# Mutating a minibinder against a Tsi6 domain-containing protein

The starting design is a 94-residue minibinder that rests its second and third helices against a Tsi6 domain-containing protein from Pseudomonas. All structures and binding changes here are computed, and none is confirmed by measurement.

Target: MKPTTPLEYVDKALALAIDRQNRIPGFPVYATVIDQLKYIRAVFDGTEKDKSKLHRLTIGTIAAKEFEPTDEALAVALLHVYYIAEQSANGLKIRLPGEK

Starting design: PSKLERIRAKLAELLEQLEEARREVEEVLREFPLEKARKTLGAILYIKEVAEEPLDQGKAVAAYKHVEMYIDHIHKLVREVKEAARREARGEPQ

A model of the two together, with the target as the first chain:
């Protein structure tokens, strides 16, 4: 299913990260990614009002350095979320990956 | 040896470590139906499956990095499985 909203992009990445965590129990990198995705999700659905941590996300670096060569599906999903989250952090009108 | 040949050799070493880990966990499972052992076996098989896809140019590098990323964690999980098995054999709670 192709995401069509910021929240759907986060949920796709979260589903992949949780799937990977279930496959490889206790791997610390997945826990870090999942925590940040849950924060982003809360910002996007309006339940988290403090957007300041959007400026300190590490999921983009993790995707590029850890997962791009090893788990492309997860890497791409994380980079899509990071792209959206960075725009939100800067107060921009959100453009979804591949728009324009 | 070329850089690629060295990577292939290191990958073969890691895959042998995964196979030994698989055998050890399967031995535990033959004696005890431990959930920790089932999950650890699943992790080993998942990592091996991704690393054993047909190779083209560069896939050996990706496979090596994939297995190398997890190998220390797999050793930790196997150690935990063996400890859980020892507790089960002594009749101790998990």
């Amino acid at each position: 299913m192709k995401p069509t909203t910021p929240l759907e992009y986060v949920d796709k990445a979260l589903a992949l990260a949780i799937d990977r965590q279930n496959r490889i129990p206790g791997f610390p990198v997945y826990a870090t990614v999942i925590d940040q995705l849950k924060y982003i999700r809360a910002v996007f659905d309006g339940t988290e009002k403090d957007k300041s941590k959007l400026h300190r996300l590490t999921i983009g670096t993790i995707a590029a350095k850890e997962f791009e060569p090893t788990d492309e599906a997860l890497a791409v999903a994380l980079l899509h979320v990071y792209y959206i989250a960075e725009q939100s952090a800067n107060g921009l009108k959100i453009r979804l990956p591949g728009e324009k | 040896p070329s850089k690629l040949e060295r990577i292939r050799a290191k990958l073969a070493e890691l895959l042998e470590q995964l196979e030994e880990a698989r055998r050890e966990v399967e031995e535990v499972l033959r004696e005890f139906p431990l959930e920790k052992a089932r999950k650890t076996l699943g992790a080993i098989l998942y990592i091996k499956e991704v690393a054993e896809e047909p190779l083209d140019q560069g896939k050996a590098v990706a496979a090596y990095k994939h297995v190398e990323m997890y190998i220390d964690h797999i050793h930790k999980l196997v150690r935990e499985v063996k400890e859980a098995a020892r507790r089960e054999a002594r009749g101790e709670p998990q």

On binder helix 2, K39, A43, Y46 and I47 cover target R23 to P25, and Y46 hydrogen-bonds to target R20. On helix 3, M69, Y70 and H73 gather around target F27, while K65 and H66 meet target P69 and T70. Each trial mutates the baseline, meaning the best design so far.

## Trial 1: H73N

Binder H73 hydrogen-bonds to the backbone of target P25 and F27 and lies against G26 and F27. Given H73N, the variant is expected to fall far short of the baseline in binding. Asparagine keeps the P25 bond and F27 packing but loses the rest, and binder K65 leaves target P69. The smaller amide probably cannot bridge this loop as the ring does.

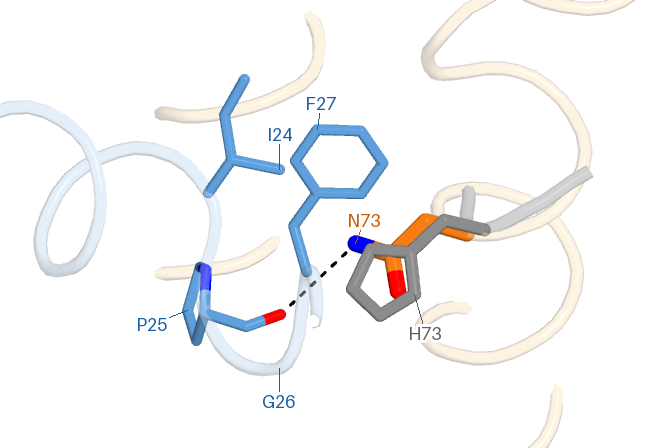
H73N beside target I24 to F27, with the old side chain gray, the new one orange and target residues blue. Only one of the repeated predictions is pictured each time, with dashes for its possible hydrogen bonds; a bond that most other predictions lack is treated as absent in the text.

## Trial 2: K39W/M69T

Binder K39 touches target P25, and M69 touches target F27, F67 and T70. With K39W/M69T, predicted affinity falls sharply. No reliable binding arrangement emerges, so contacts cannot show whether the bulky tryptophan, the short threonine or both are responsible.

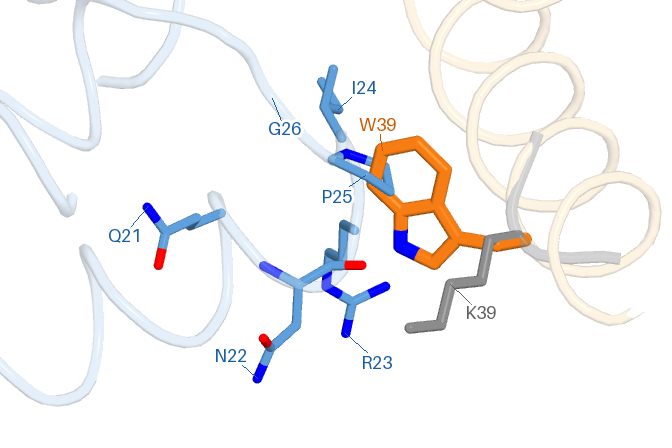
K39W near target Q21 to G26, with the variant laid onto the baseline's pose.

## Trial 3: H73A

H73A removes the ring that bonds to the backbone of target P25 and F27. The modeled complex is greatly destabilized. Alanine touches only F27, and binder L77 replaces K39 against target P25. As with asparagine, a looser hold on the loop is the likely cause.

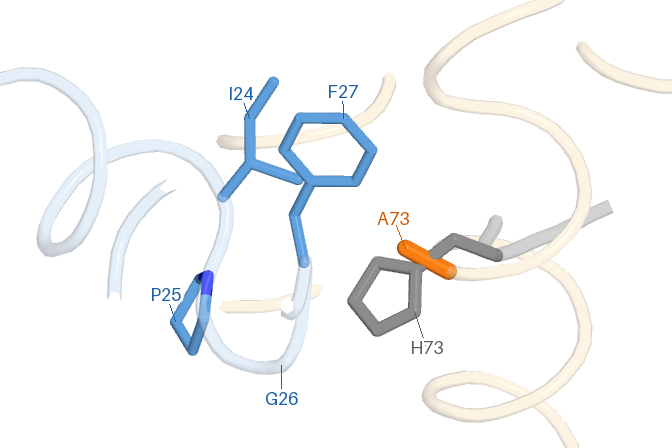
H73A beside target I24 to F27.

## Trial 4: H66N

Binder H66 lies against target T70 and hydrogen-bonds to its backbone. Given H66N, the variant is expected to surpass the baseline in binding, and the mutation is carried forward. Asparagine keeps the packing without the bond. A smaller polar group may fit more easily, but the contacts do not explain the gain.

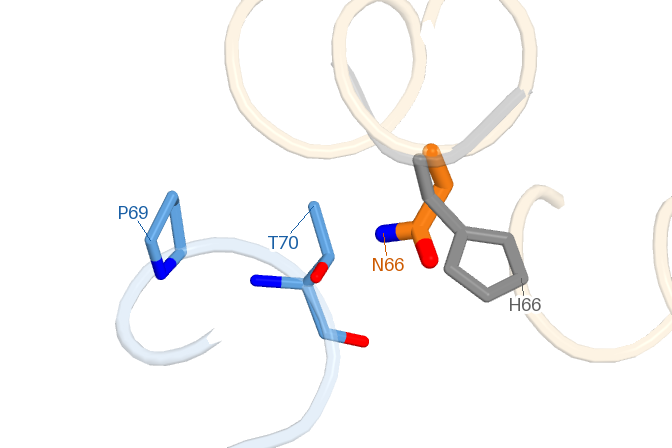
H66N beside target P69 and T70.

## Trial 5: P54K/M69L

Binder P54 has no steady target contact, while M69 now touches target F27, E66, F67 and T70. With P54K/M69L, predicted affinity rises, and both mutations join the baseline.

Lysine reaches target T70 and bonds to the backbone of target P69. Leucine keeps methionine's partners except T70. Removing proline may steady helix 2, and leucine offers the phenylalanines a less flexible hydrophobic surface, but neither mutation can be credited alone.

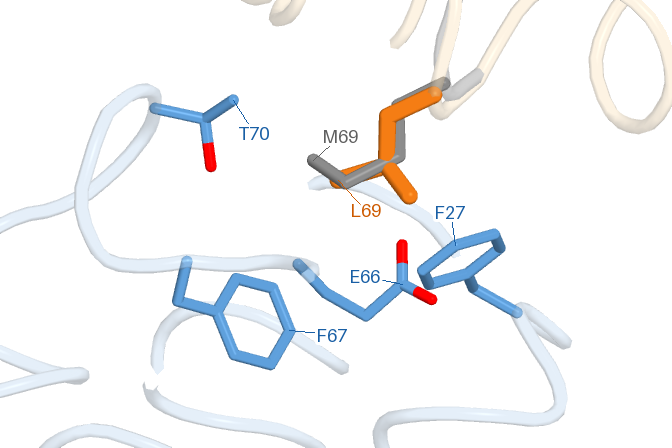
M69L beside target F27, E66, F67 and T70.

## Trial 6: K65Y/H73L

Binder K65 rests on target P69, and H73 bonds to the target loop. When K65Y/H73L is modeled, the complex is destabilized. Both new residues keep the packing, but leucine's side chain cannot hydrogen-bond. Binder K54 also loses its bond, and L69 leaves target E66. The missing loop bonds plausibly contribute, though tyrosine's effect is not isolated.

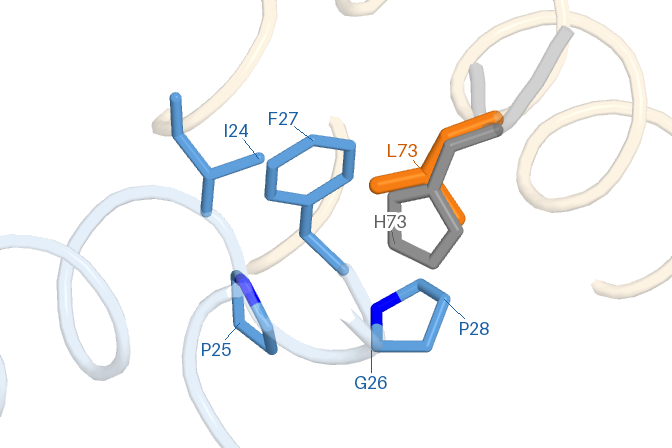
H73L beside target I24 to P28.

## Trial 7: K65L/Y70Q

Binder K65 touches target P69, while Y70 nestles among target I24, F27 and Y30, hydrogen-bonding to Y30. Given K65L/Y70Q, binding is expected to be far weaker than the baseline's.

Leucine still meets P69, but glutamine retains only F27. Binder K54 loses its bond, and L69 parts from target E66 and F67. Glutamine probably cannot fill the space that the aromatic ring occupies.

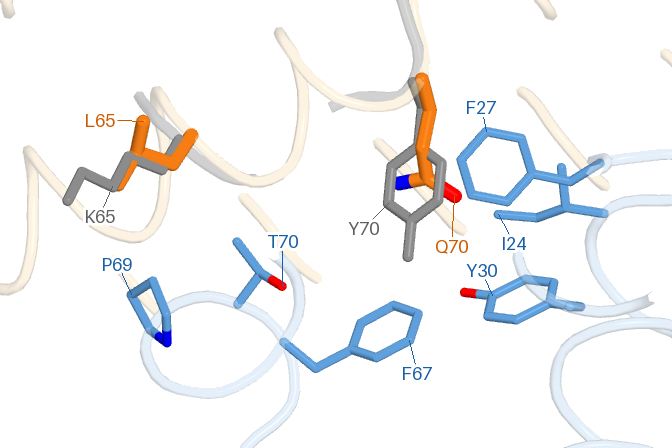
Y70Q and K65L with target I24, F27, Y30 and P69.

## Trial 8: K65M

K65M changes only the lysine lying on target P69. Predicted affinity holds about level, and the baseline stays. Methionine makes the same contact, suggesting that the charge is dispensable. This tolerance also points toward H73L and Y70Q as the main liabilities in the preceding pairs.

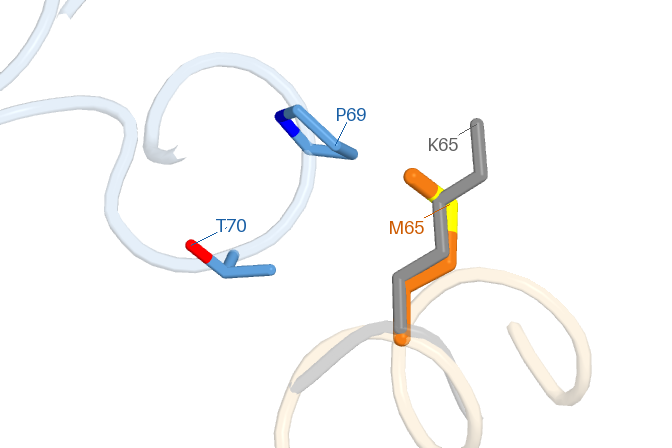
K65M beside target P69 and T70.

## Trial 9: K54M/A62R

Binder K54 bonds to target P69 and touches T70, while binder A62 only grazes both. When K54M/A62R is modeled, the complex is about as stable as before, and neither mutation is kept.

Methionine retains T70 without the bond, and binder L69 leaves target E66. Arginine lies on P69 and forms a salt bridge and a backbone hydrogen bond with target E68. The gains and losses may cancel.

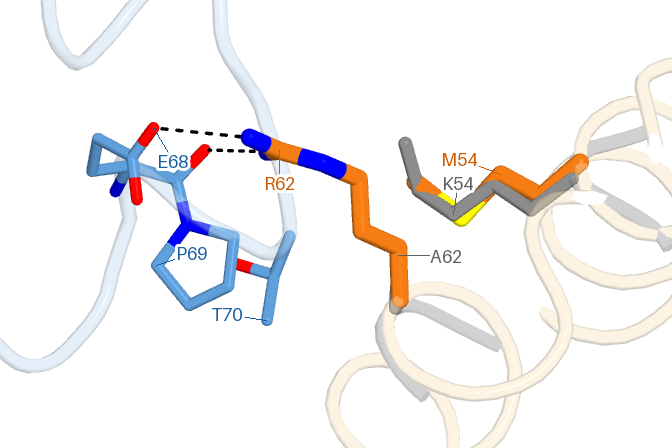
K54M and A62R beside target E68, P69 and T70.

## Trial 10: A43R/Y46F

Binder A43 sits against target I24, and Y46 against target R23 and I24. Given A43R/Y46F, the variant is expected to bind far less well than the baseline. Its placement is too uncertain to assign contacts. Arginine may crowd I24 or repel R23, and losing the tyrosine hydroxyl could also matter.

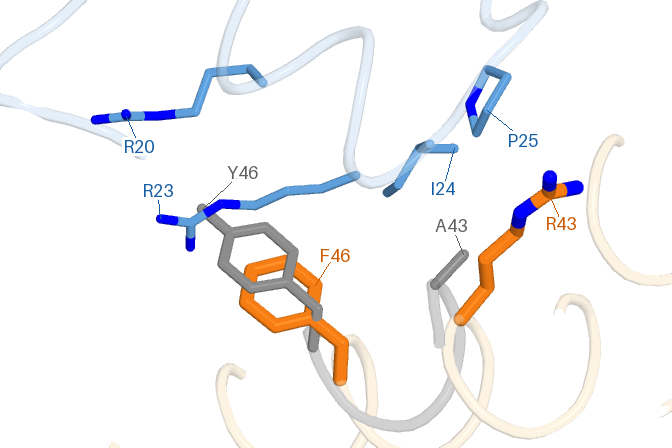
A43R and Y46F near target R20, R23, I24 and P25.

## Trial 11: Y46D/K54Y

Binder Y46 covers target R23 and I24, and K54 engages target P69 and T70. With Y46D/K54Y, predicted affinity drops steeply. Aspartate scarcely reaches R23, and the new tyrosine only brushes target P69 to D71. A negative charge near arginine apparently does not make up for the lost packing and hydrogen bond.

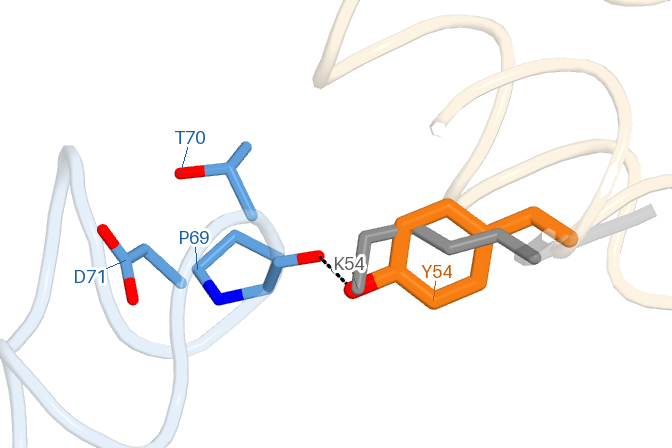
K54Y beside target P69, T70 and D71.

## Trial 12: L77I

Binder L77 makes only glancing contact with target P25. When L77I is modeled, the complex is essentially unaffected, and leucine stays. Isoleucine is similarly peripheral, which probably explains why the change in branching matters little.

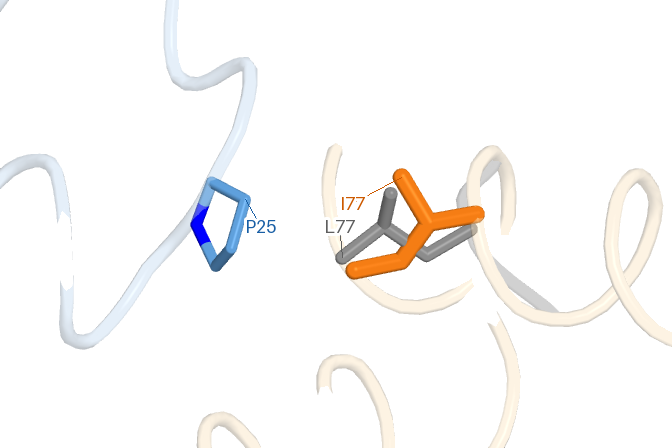
L77I beside target P25.

## Trial 13: L69S

Binder L69 fits against target F27, E66 and F67. Given L69S, the variant is expected to fall short of the baseline in binding. Serine merely skims target F27 and T70. Binder K54 loses its bond, and Y70 loses its packing against target Y30. A small polar residue likely underfills this hydrophobic patch, loosening nearby contacts too.

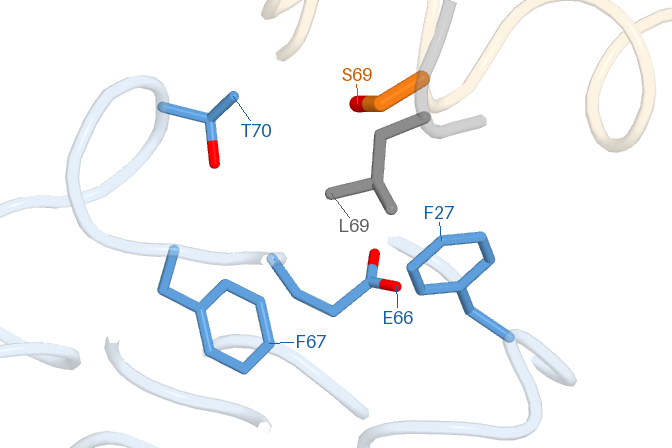
L69S beside target F27, E66, F67 and T70.

## Trial 14: A43L

A43L enlarges the side chain facing target I24. Predicted affinity falls sharply, and no dependable complex emerges. Since both leucine and arginine appear in such variants, limited room is a likelier explanation than charge.

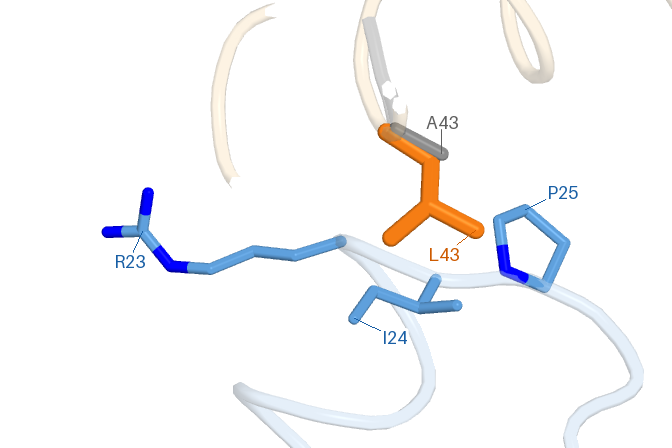
A43L near target R23 to P25, with the variant laid onto the baseline's pose.

## Trial 15: K54H/A62I

Binder K54 holds target P69 and T70, which binder A62 hardly reaches. When K54H/A62I is modeled, the complex is destabilized. Histidine finds no lasting contact, and isoleucine only grazes P69. Unlike arginine in trial 9, isoleucine seems to offer nothing to offset the loss of lysine.

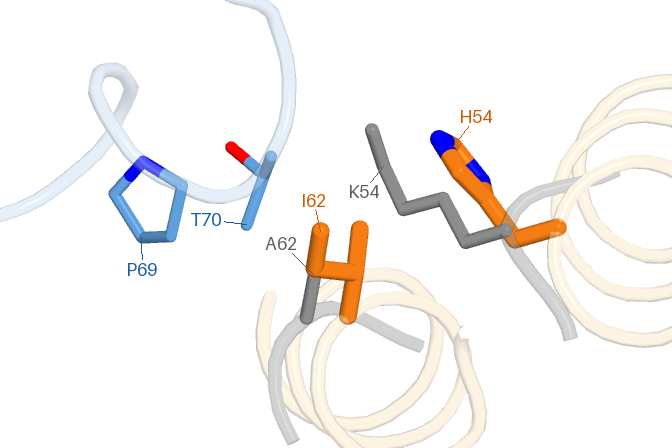
K54H and A62I beside target P69 and T70.

## Trial 16: A43S

A43S adds a hydroxyl to the alanine against target I24. The variant is expected to roughly equal the baseline in binding and is not kept. Serine retains I24 and bonds to the backbone of target R23, while binder K39 leaves target P25. This supports small size as the main requirement at position 43.

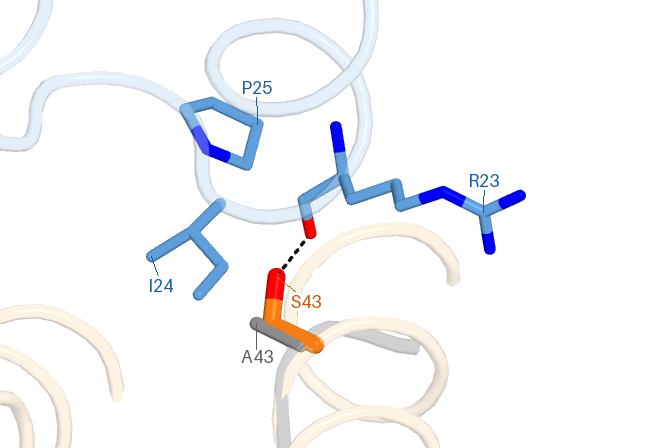
A43S beside target R23, I24 and P25.

## Trial 17: K54Y

K54Y alone replaces the lysine that bonds to target P69 and touches T70. Predicted affinity falls. Tyrosine still touches T70 and bonds to its backbone instead, while binder L69 loses target E66. The rigid ring may fit less well than a flexible chain. The loss is smaller than in trial 11, implying that Y46D adds harm there.

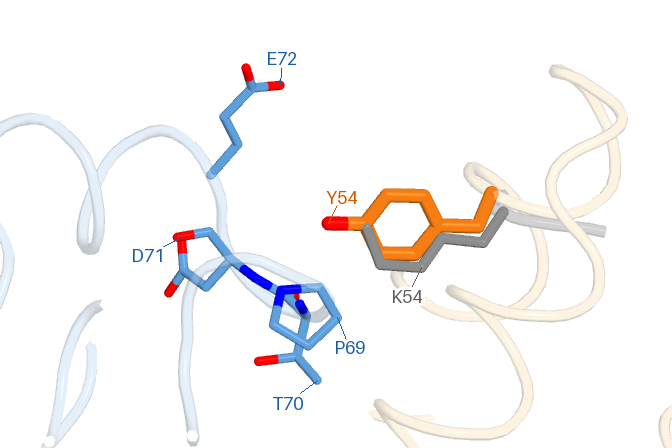
K54Y beside target P69 to E72.

## The final design: P54K/H66N/M69L

The best design is the one from trial 5. It is predicted to bind better than the start, with a confidently modeled interface.

Final sequence: PSKLERIRAKLAELLEQLEEARREVEEVLREFPLEKARKTLGAILYIKEVAEEKLDQGKAVAAYKNVELYIDHIHKLVREVKEAARREARGEPQ

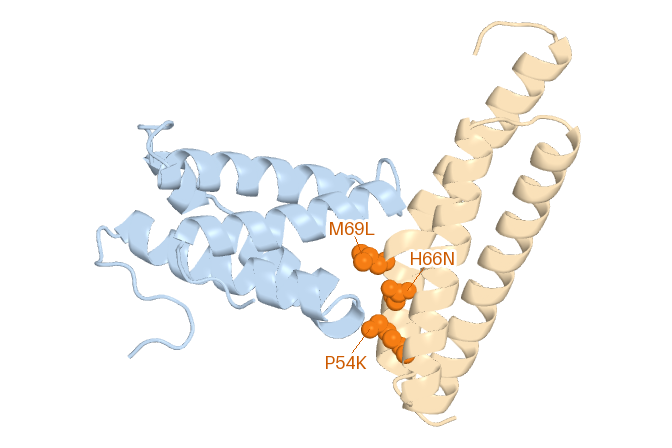
The final complex, with the target pale blue, the binder pale orange and the side chains changed by P54K/H66N/M69L as orange spheres.

## What this target wants from a binder

The predictions favor a binder that encloses target I24 to F27. On helix 3, this means histidine at 73 to bond to the loop backbone, tyrosine at 70 to pack and bond with target Y30, and a sizable hydrophobic residue such as leucine at 69. On helix 2, it means alanine or serine at 43, with Y46 and I47 against target I24.

Near target P69 and T70, the favored combination is lysine at binder position 54 and asparagine at 66, although methionine at 54 with arginine at 62 does about as well. Binder positions 65 and 77 tolerate methionine and isoleucine, respectively.

The predictions argue against bulk at binder position 43, aromatic rings at 54, small polar replacements at 46, 69 or 70, and giving up the hydrogen bonds of H73.